Tuning a nanobody against a DUF3368 domain protein

An arginine sits on a loop of the DUF3368 domain-containing protein from Bacteroidota, a positive charge at a site otherwise rich in acidic side chains and small greasy patches. This protein was the target for a nanobody, which a script altered step by step, always starting from the best design so far. All structures and binding outcomes here were computed, and none has been measured.

The target: MIDRIIVADTSVLIALSNIDQLEILKHVYQFIYVTKEVSEEFGEDLPSWIKIEEVKDNKKIELLQLELDRGEASSIVLAIEQENSQLIIDERKGRGIARRMGIKIIGLLGVIIMAKEKGIIQNVRPILKKLEEVGFRISVNLKRKILQRTGEI

The starting nanobody: QVQLVESGGGLVQAGGSLRLSCAASGRTDSIRTMGWFRQAPGKEREFVAAIVLDDGGTYYADSVKGRFTISRDNAKNTVYLQMNSLKPEDTAVYYCAARFRSSFGLFDPRLYSYWGQGTQVTVSS

Structure prediction before any mutation:
Amino acid sequence: MIDRIIVADTSVLIALSNIDQLEILKHVYQFIYVTKEVSEEFGEDLPSWIKIEEVKDNKKIELLQLELDRGEASSIVLAIEQENSQLIIDERKGRGIARRMGIKIIGLLGVIIMAKEKGIIQNVRPILKKLEEVGFRISVNLKRKILQRTGEI
Amino acid sequence: QVQLVESGGGLVQAGGSLRLSCAASGRTDSIRTMGWFRQAPGKEREFVAAIVLDDGGTYYADSVKGRFTISRDNAKNTVYLQMNSLKPEDTAVYYCAARFRSSFGLFDPRLYSYWGQGTQVTVSS
Repeated sequence: MIDRIIVADTSVLIALSNIDQLEILKHVYQFIYVTKEVSEEFGEDLPSWIKIEEVKDNKKIELLQLELDRGEASSIVLAIEQENSQLIIDERKGRGIARRMGIKIIGLLGVIIMAKEKGIIQNVRPILKKLEEVGFRISVNLKRKILQRTGEI
Repeated sequence: QVQLVESGGGLVQAGGSLRLSCAASGRTDSIRTMGWFRQAPGKEREFVAAIVLDDGGTYYADSVKGRFTISRDNAKNTVYLQMNSLKPEDTAVYYCAARFRSSFGLFDPRLYSYWGQGTQVTVSS
């Protein structure tokens, strides 16, 4: 059996790092994979549980870069190259492309909800507040739905 | 794939105003966010303002809120930064930036893929 490979885009790393919550990914997944391009965009040393992988098909990256930033494009290609993968990605166009290519996707807020449901974090509300403070856009309606799901309103 | 050209910088007295422009060309239909960053000598590049082109949402650094306004023209390929009540602390090179993302890291320069060459703004006492 092949374990599922979790691939993350740059924006997920930056968002969690900027609120000092990068360890959520370790506790939910144990290991995650990022591309060389994502590692370069992030620009900081990565903990050992974030593995850097090189994409084999650079031409696909170039094609996807017509509509996506390079970190997203490379993350989608890495996910395609894995037999069993899930991609953490939040941009609508990137999610649409990944979904059409048969990649299982999850957004950052989905990971945070899962962390609450697994008892890794106590409350989602403070994390949502910190994310907004560092430039994460959350609509009022989405925030309400998340907090209702987690029992925090 | 995207080229950004800033204009409108210059020298102005404290309390004065300037308007910066940034014209985008190339793959402009893929741009989702445009913003302004600035860099004073010896300091890191810092966020000033951003506009999300999908819904027109605007965002500002605390240091400029109420004094600066980001906007775009009807053609949606040019953004402006109206800078009022300028202070000597606003002296910096101002950079226009663009990206194909709309959701994360508006304030973080690592998530902007395209940059202009910068325009100098100097505010004298």

Residues are numbered sequentially along each chain, not by an antibody scheme. In the starting model, that target arginine, Arg137, met Val52, Asp55 and Tyr59 from the nanobody's CDR2 loop. The long CDR3 loop, which includes positions 100 to 113, made most of the other contacts, while CDR1 reached the target's Leu66. Every substitution below is in the nanobody.

In this model, the first step, Phe100Val + Leu111Ile, appeared to leave the binder worse at binding the target. Phe100 had rested against the target's Glu67 and Leu68, with a backbone hydrogen bond to Asp69, whereas the shorter valine only grazed Asp69. Isoleucine at 111 kept Ser11 and Ile14 on the target but lost Thr10. Both side chains branch close to the backbone and may have lacked reach, though either could have caused the decline.

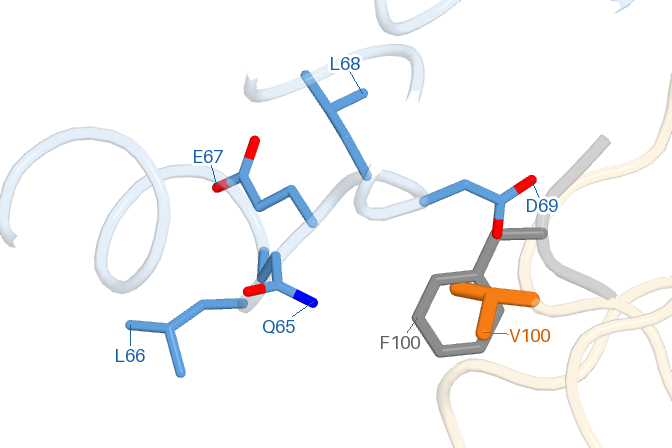
Phe100Val beside target residues Gln65 to Asp69, with the old side chain in gray, the new one in orange and the target in blue. Dashes in these pictures mark polar contacts in a single prediction; the text goes by what most predictions agree on, which may be fewer bonds.

The bottom line on Arg110Ser + Ser113Gly was much poorer predicted binding. Arg110 had lain against the target's Ile14 and Phe42, hydrogen bonded to the Phe42 backbone and formed a salt bridge with Glu44. Ser113 had hydrogen bonded to the target's Asp69. Serine has neither arginine's length nor its charge, glycine has no hydroxyl, and the variant could not be placed reliably on the target.

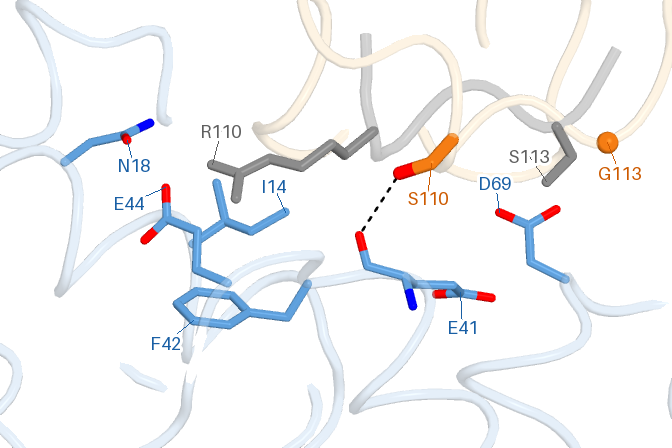
Arg110Ser + Ser113Gly with the target's Ile14, Phe42, Glu44 and Asp69.

Introducing Arg32Asn + Arg101Lys gave no real shift in predicted binding. In CDR1, Arg32 had sat near the like charge of the target's Lys93, and asparagine made no lasting contact. Arg101 had formed salt bridges with the target's Asp9 and Asp69, while lysine paired with Asp69 and Glu72. Keeping a positive charge in this acidic cluster probably made the exchange tolerable, but the starting design stayed in place.

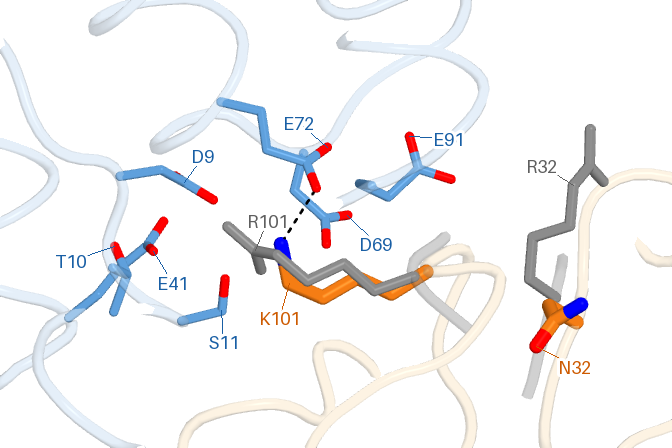
Arg101Lys, from Arg32Asn + Arg101Lys, among the target's Asp9, Glu41, Asp69, Glu72 and Glu91.

For Phe100Leu + Phe104Tyr, the computed call was little difference. Unlike valine, leucine at 100 kept both the contact with the target's Leu68 and the backbone hydrogen bond to Asp69. Tyrosine at 104 occupied much the same patch as phenylalanine, touching the target's Ala15, Asp90 and Phe136 but losing Ser11. Neither substitution was kept.

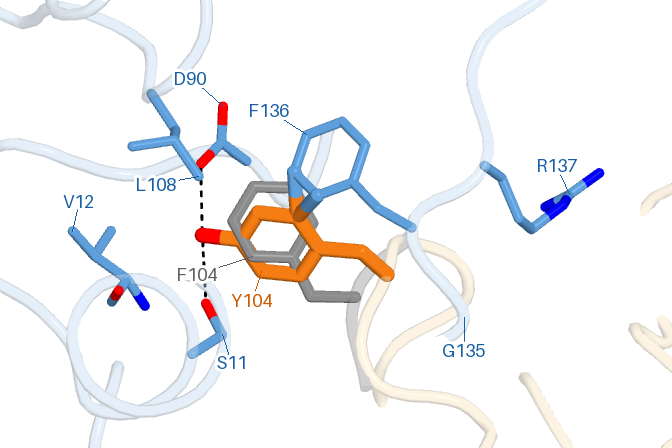
Phe104Tyr near the target's Ser11, Asp90 and Phe136.

The model suggested that Tyr59Asp + Ser113His left the binder far worse at binding. Tyr59 had both leaned on the target's Arg137 and hydrogen bonded to it. Aspartate offers a complementary charge but is much shorter, and histidine is a bulky replacement for the serine beside the target's Asp69. With no dependable model of the complex, these remain suspicions.

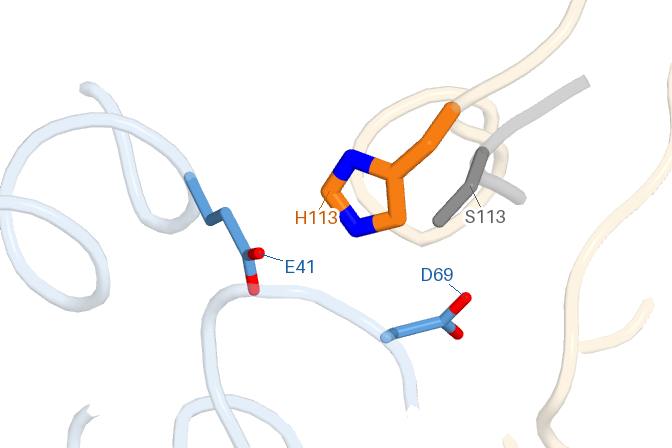
Ser113His near the target's Glu41 and Asp69.

The verdict on Phe100Glu + Leu106Arg was much poorer predicted binding, again without a trustworthy bound arrangement. Glutamate at 100 would bring negative charge to the target's Glu67 and Asp69. Arginine at 106 would put positive charge where leucine had touched the target's Arg137. Repulsion at either place is a plausible explanation.

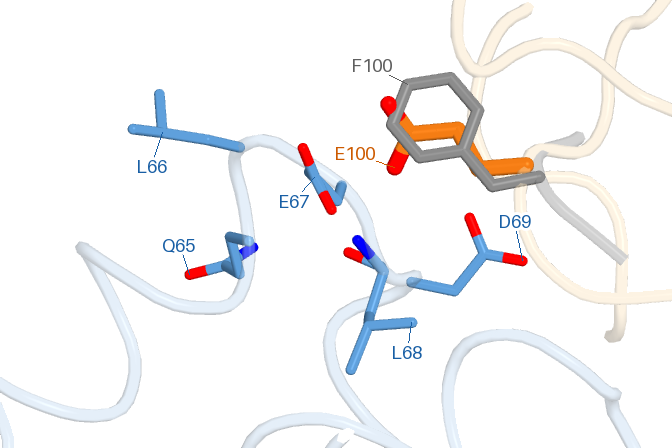
Phe100Glu, laid onto the earlier design's pose, beside target residues Gln65 to Asp69.

With Arg101Leu + Asp108Leu came a steep decline in predicted binding, and the model found no convincing fit. Leucine cannot replace the salt bridges of Arg101. At 108 it might still touch the target's Ile14, as aspartate had, but it cannot supply the side-chain hydrogen bond to Asp108's other target partner, Asn18. Set beside the tolerated lysine, this hinted that charge matters at 101.

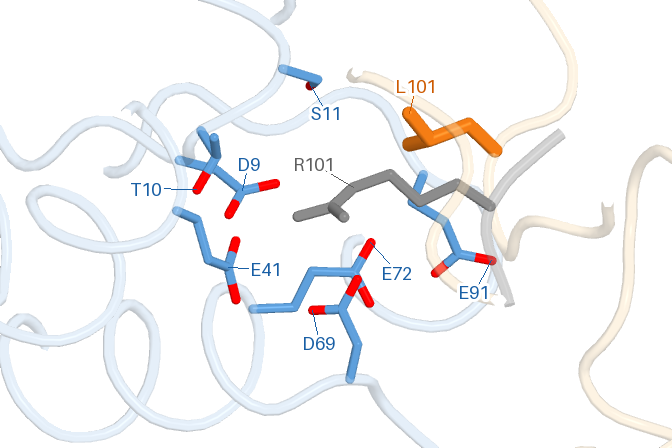
Arg101Leu among the target's Asp9, Glu41, Asp69 and Glu72.

On Ser102Thr + Phe107Tyr, the predicted call was worse. Threonine preserved serine's hydrogen bonds to the target's Glu91 and Arg137, and tyrosine covered the target's Val134 and Gly135 as phenylalanine had. The direct contacts therefore do not explain the result. Elsewhere, the binder's Val52 and Ser103 lost their hold on Arg137, although it is unclear whether that mattered.

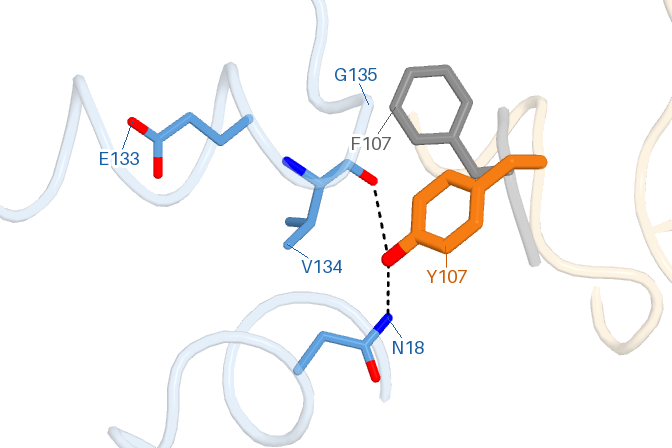
Phe107Tyr near the target's Asn18, Glu133, Val134 and Gly135.

In the model, Phe100Trp + Arg110Gln appeared to make the binder far worse at binding, and its position on the target became uncertain. Tryptophan may be too large for the spot beside the target's Glu67 and Leu68. Glutamine can hydrogen bond, but it cannot reproduce the salt bridge from Arg110 to the target's Glu44.

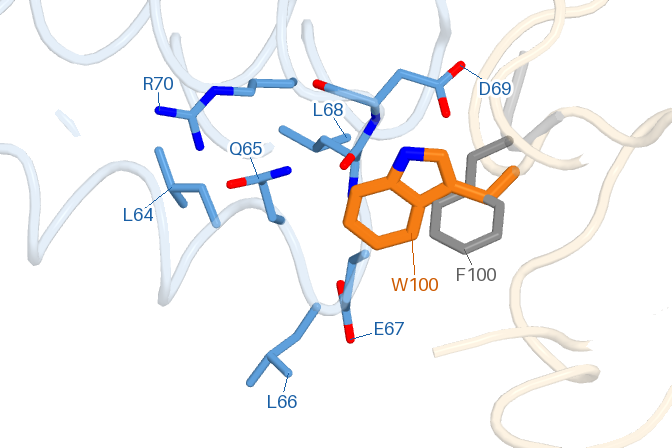
Phe100Trp, laid onto the earlier design's pose, beside target residues Leu64 to Arg70.

The upshot of Ser30Phe + Phe100Trp was poorer predicted binding. Phenylalanine removed the CDR1 hydroxyl that had hydrogen bonded to the backbone of the target's Leu66, so large rings now faced the same stretch of target from both positions. This variant also lacked a reliable placement. Suspicion of tryptophan grew, though it was never tested alone.

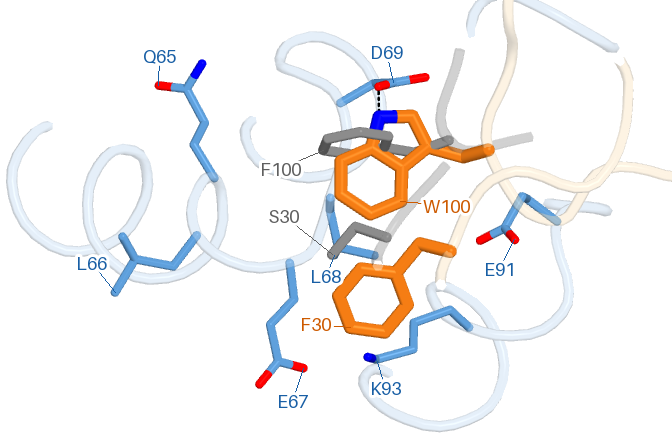
Ser30Phe + Phe100Trp near the target's Leu66, Glu67, Leu68 and Lys93.

Introducing Phe100Arg + Asp108Glu brought an improvement in predicted binding, and this became the best design so far. Arg100 lay along the target's Glu67, Leu68 and Asp69 and kept the backbone hydrogen bond. Its long, positive side chain plausibly suits that acidic stretch, although it showed no salt bridge itself. Glu108 retained aspartate's contacts with the target's Ile14 and Asn18.

Nearby, the binder's Arg32 gained a salt bridge and a hydrogen bond to Glu67, while Val52, Asp55 and Ser103 lost interactions with Arg137. The gain cannot be assigned to either substitution alone.

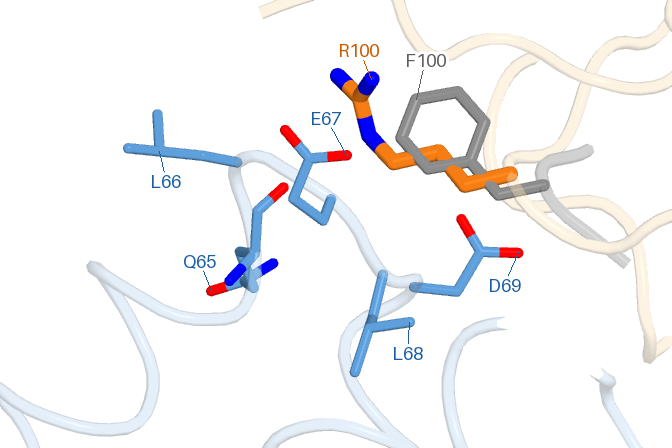
Phe100Arg beside target residues Gln65 to Asp69.

For Arg101Tyr + Glu108Met, made on that new design, the computed call was far worse. Arg101 had by now been bridging the target's Asp9, Glu41 and Asp69, and Glu108 had been hydrogen bonding to Asn18. As with the leucines earlier, removing both charges left no credible complex, so the same pair of polar interactions was implicated without being separated.

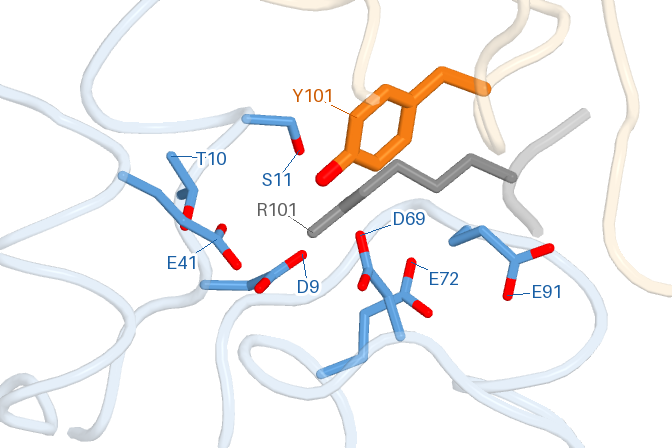
Arg101Tyr among the target's Asp9, Glu41, Asp69 and Glu72.

As modelled, Leu106Tyr + Ser113Glu left the binder far worse at binding. Leu106 had only brushed the target's Gly135 and Arg137, and tyrosine settled against Gly135. At 113, serine's hydrogen bond gave way to a negative charge pressed against the target's Asp69, the likelier source of trouble. The binder's Ser30 and Arg32 also lost their hydrogen bonds to the target backbone.

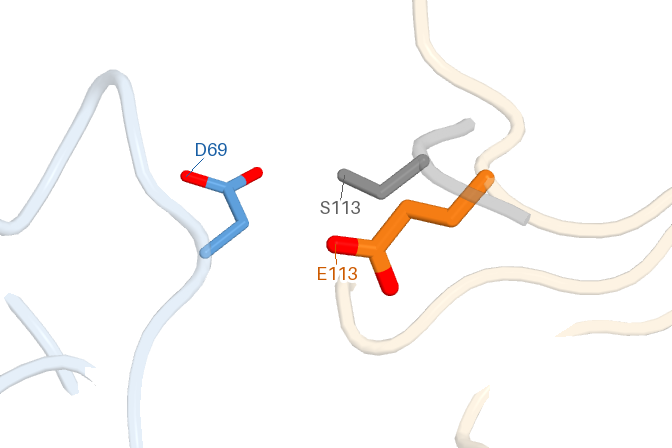
Ser113Glu beside the target's Asp69.

The bottom line on Gly57Glu + Phe104Tyr was improved predicted binding, and both were carried forward. Position 57, in CDR2, made no persistent contact before or after. Tyr104 kept the target's Ser11 and Phe136 and traded Asp90 for Ala15. These contacts do little to explain the gain, especially as the same tyrosine had appeared in a neutral step. Glu57 might help through longer-range attraction to the target's Arg137.

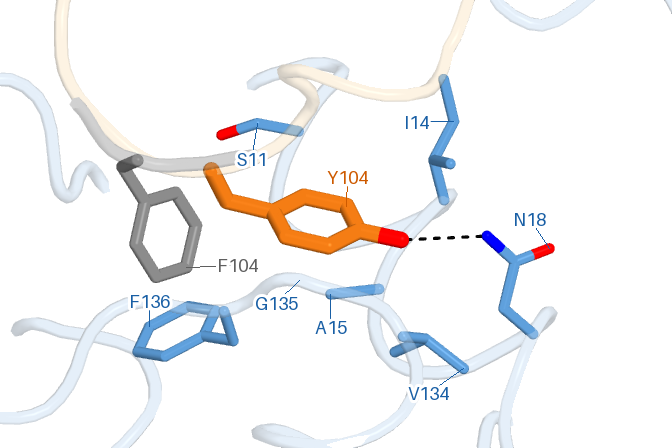
Phe104Tyr near the target's Ser11, Ala15 and Phe136.

Bringing in Tyr59Val + Ser113Ile produced a large decline in predicted binding. Valine lost tyrosine's hold on the target's Arg137, and isoleucine merely skimmed Asp69 where serine had hydrogen bonded. The binder's Glu57 picked up a salt bridge to Arg137, which evidently did not compensate, and Arg32 lost its bonds to the target's Glu67.

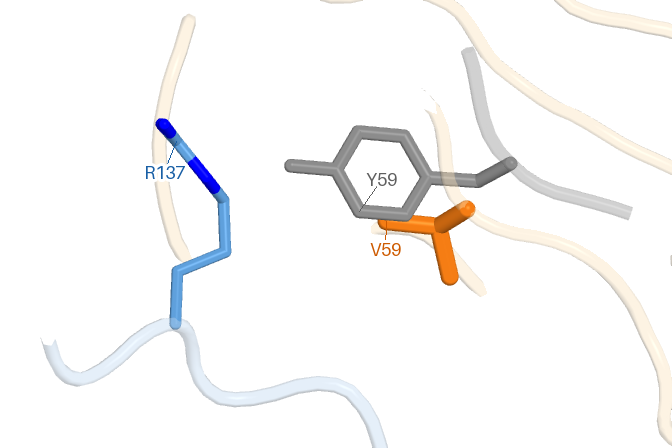
Tyr59Val beside the target's Arg137.

On Arg27Phe + Tyr104Met, the predicted call was better, and both were kept. In CDR1, Arg27 had touched the target's Leu66, whereas phenylalanine found no stable contact. Met104 kept the target's Ser11 and Phe136, gave up Ala15, and reached Val12, Asp90 and Leu108. A flexible, greasy side chain may fit this recess better than a rigid ring, though methionine was not tested alone.

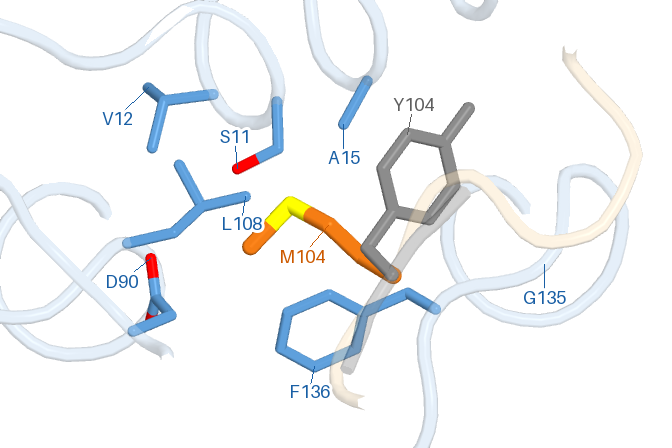
Tyr104Met among the target's Ser11, Val12, Asp90, Leu108 and Phe136.

That design was the best overall, with a confidently modelled interface and far better predicted binding than the start. Relative to the starting nanobody, it carried Arg27Phe + Gly57Glu + Phe100Arg + Phe104Met + Asp108Glu.

The final nanobody: QVQLVESGGGLVQAGGSLRLSCAASGFTDSIRTMGWFRQAPGKEREFVAAIVLDDGETYYADSVKGRFTISRDNAKNTVYLQMNSLKPEDTAVYYCAARRRSSMGLFEPRLYSYWGQGTQVTVSS

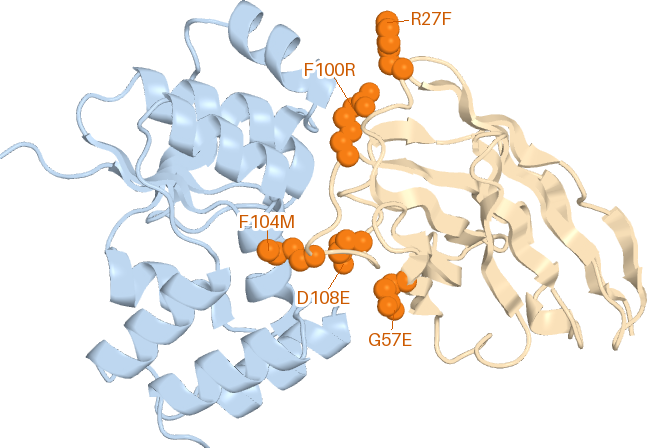
The final complex, with the target in pale blue, the binder in pale orange and the side chains that differ from the start as orange spheres.

Because substitutions always came in pairs, the lessons are inferences. The predictions favor a binder that meets the target's acids with positive charge: arginine or perhaps lysine at 101 for the cluster around Asp69, arginine at 110 for Glu44, and arginine at 100 along Glu67 to Asp69. They favor a small hydroxyl at 113, where every replacement was part of a large predicted loss, and an acidic side chain at 108 to hydrogen bond with the target's Asn18. Around the target's Arg137, they favor keeping the binder's Tyr59 and Ser102.

For the greasy patches, the predictions favor methionine at 104, with aromatic rings tolerated, alongside the binder's original Leu106, Phe107 and Leu111. They argue against acids facing the target's Asp69, positive charge beside its Arg137, valine or tryptophan at binder position 100, and uncharged replacements at 101, 108 or 110.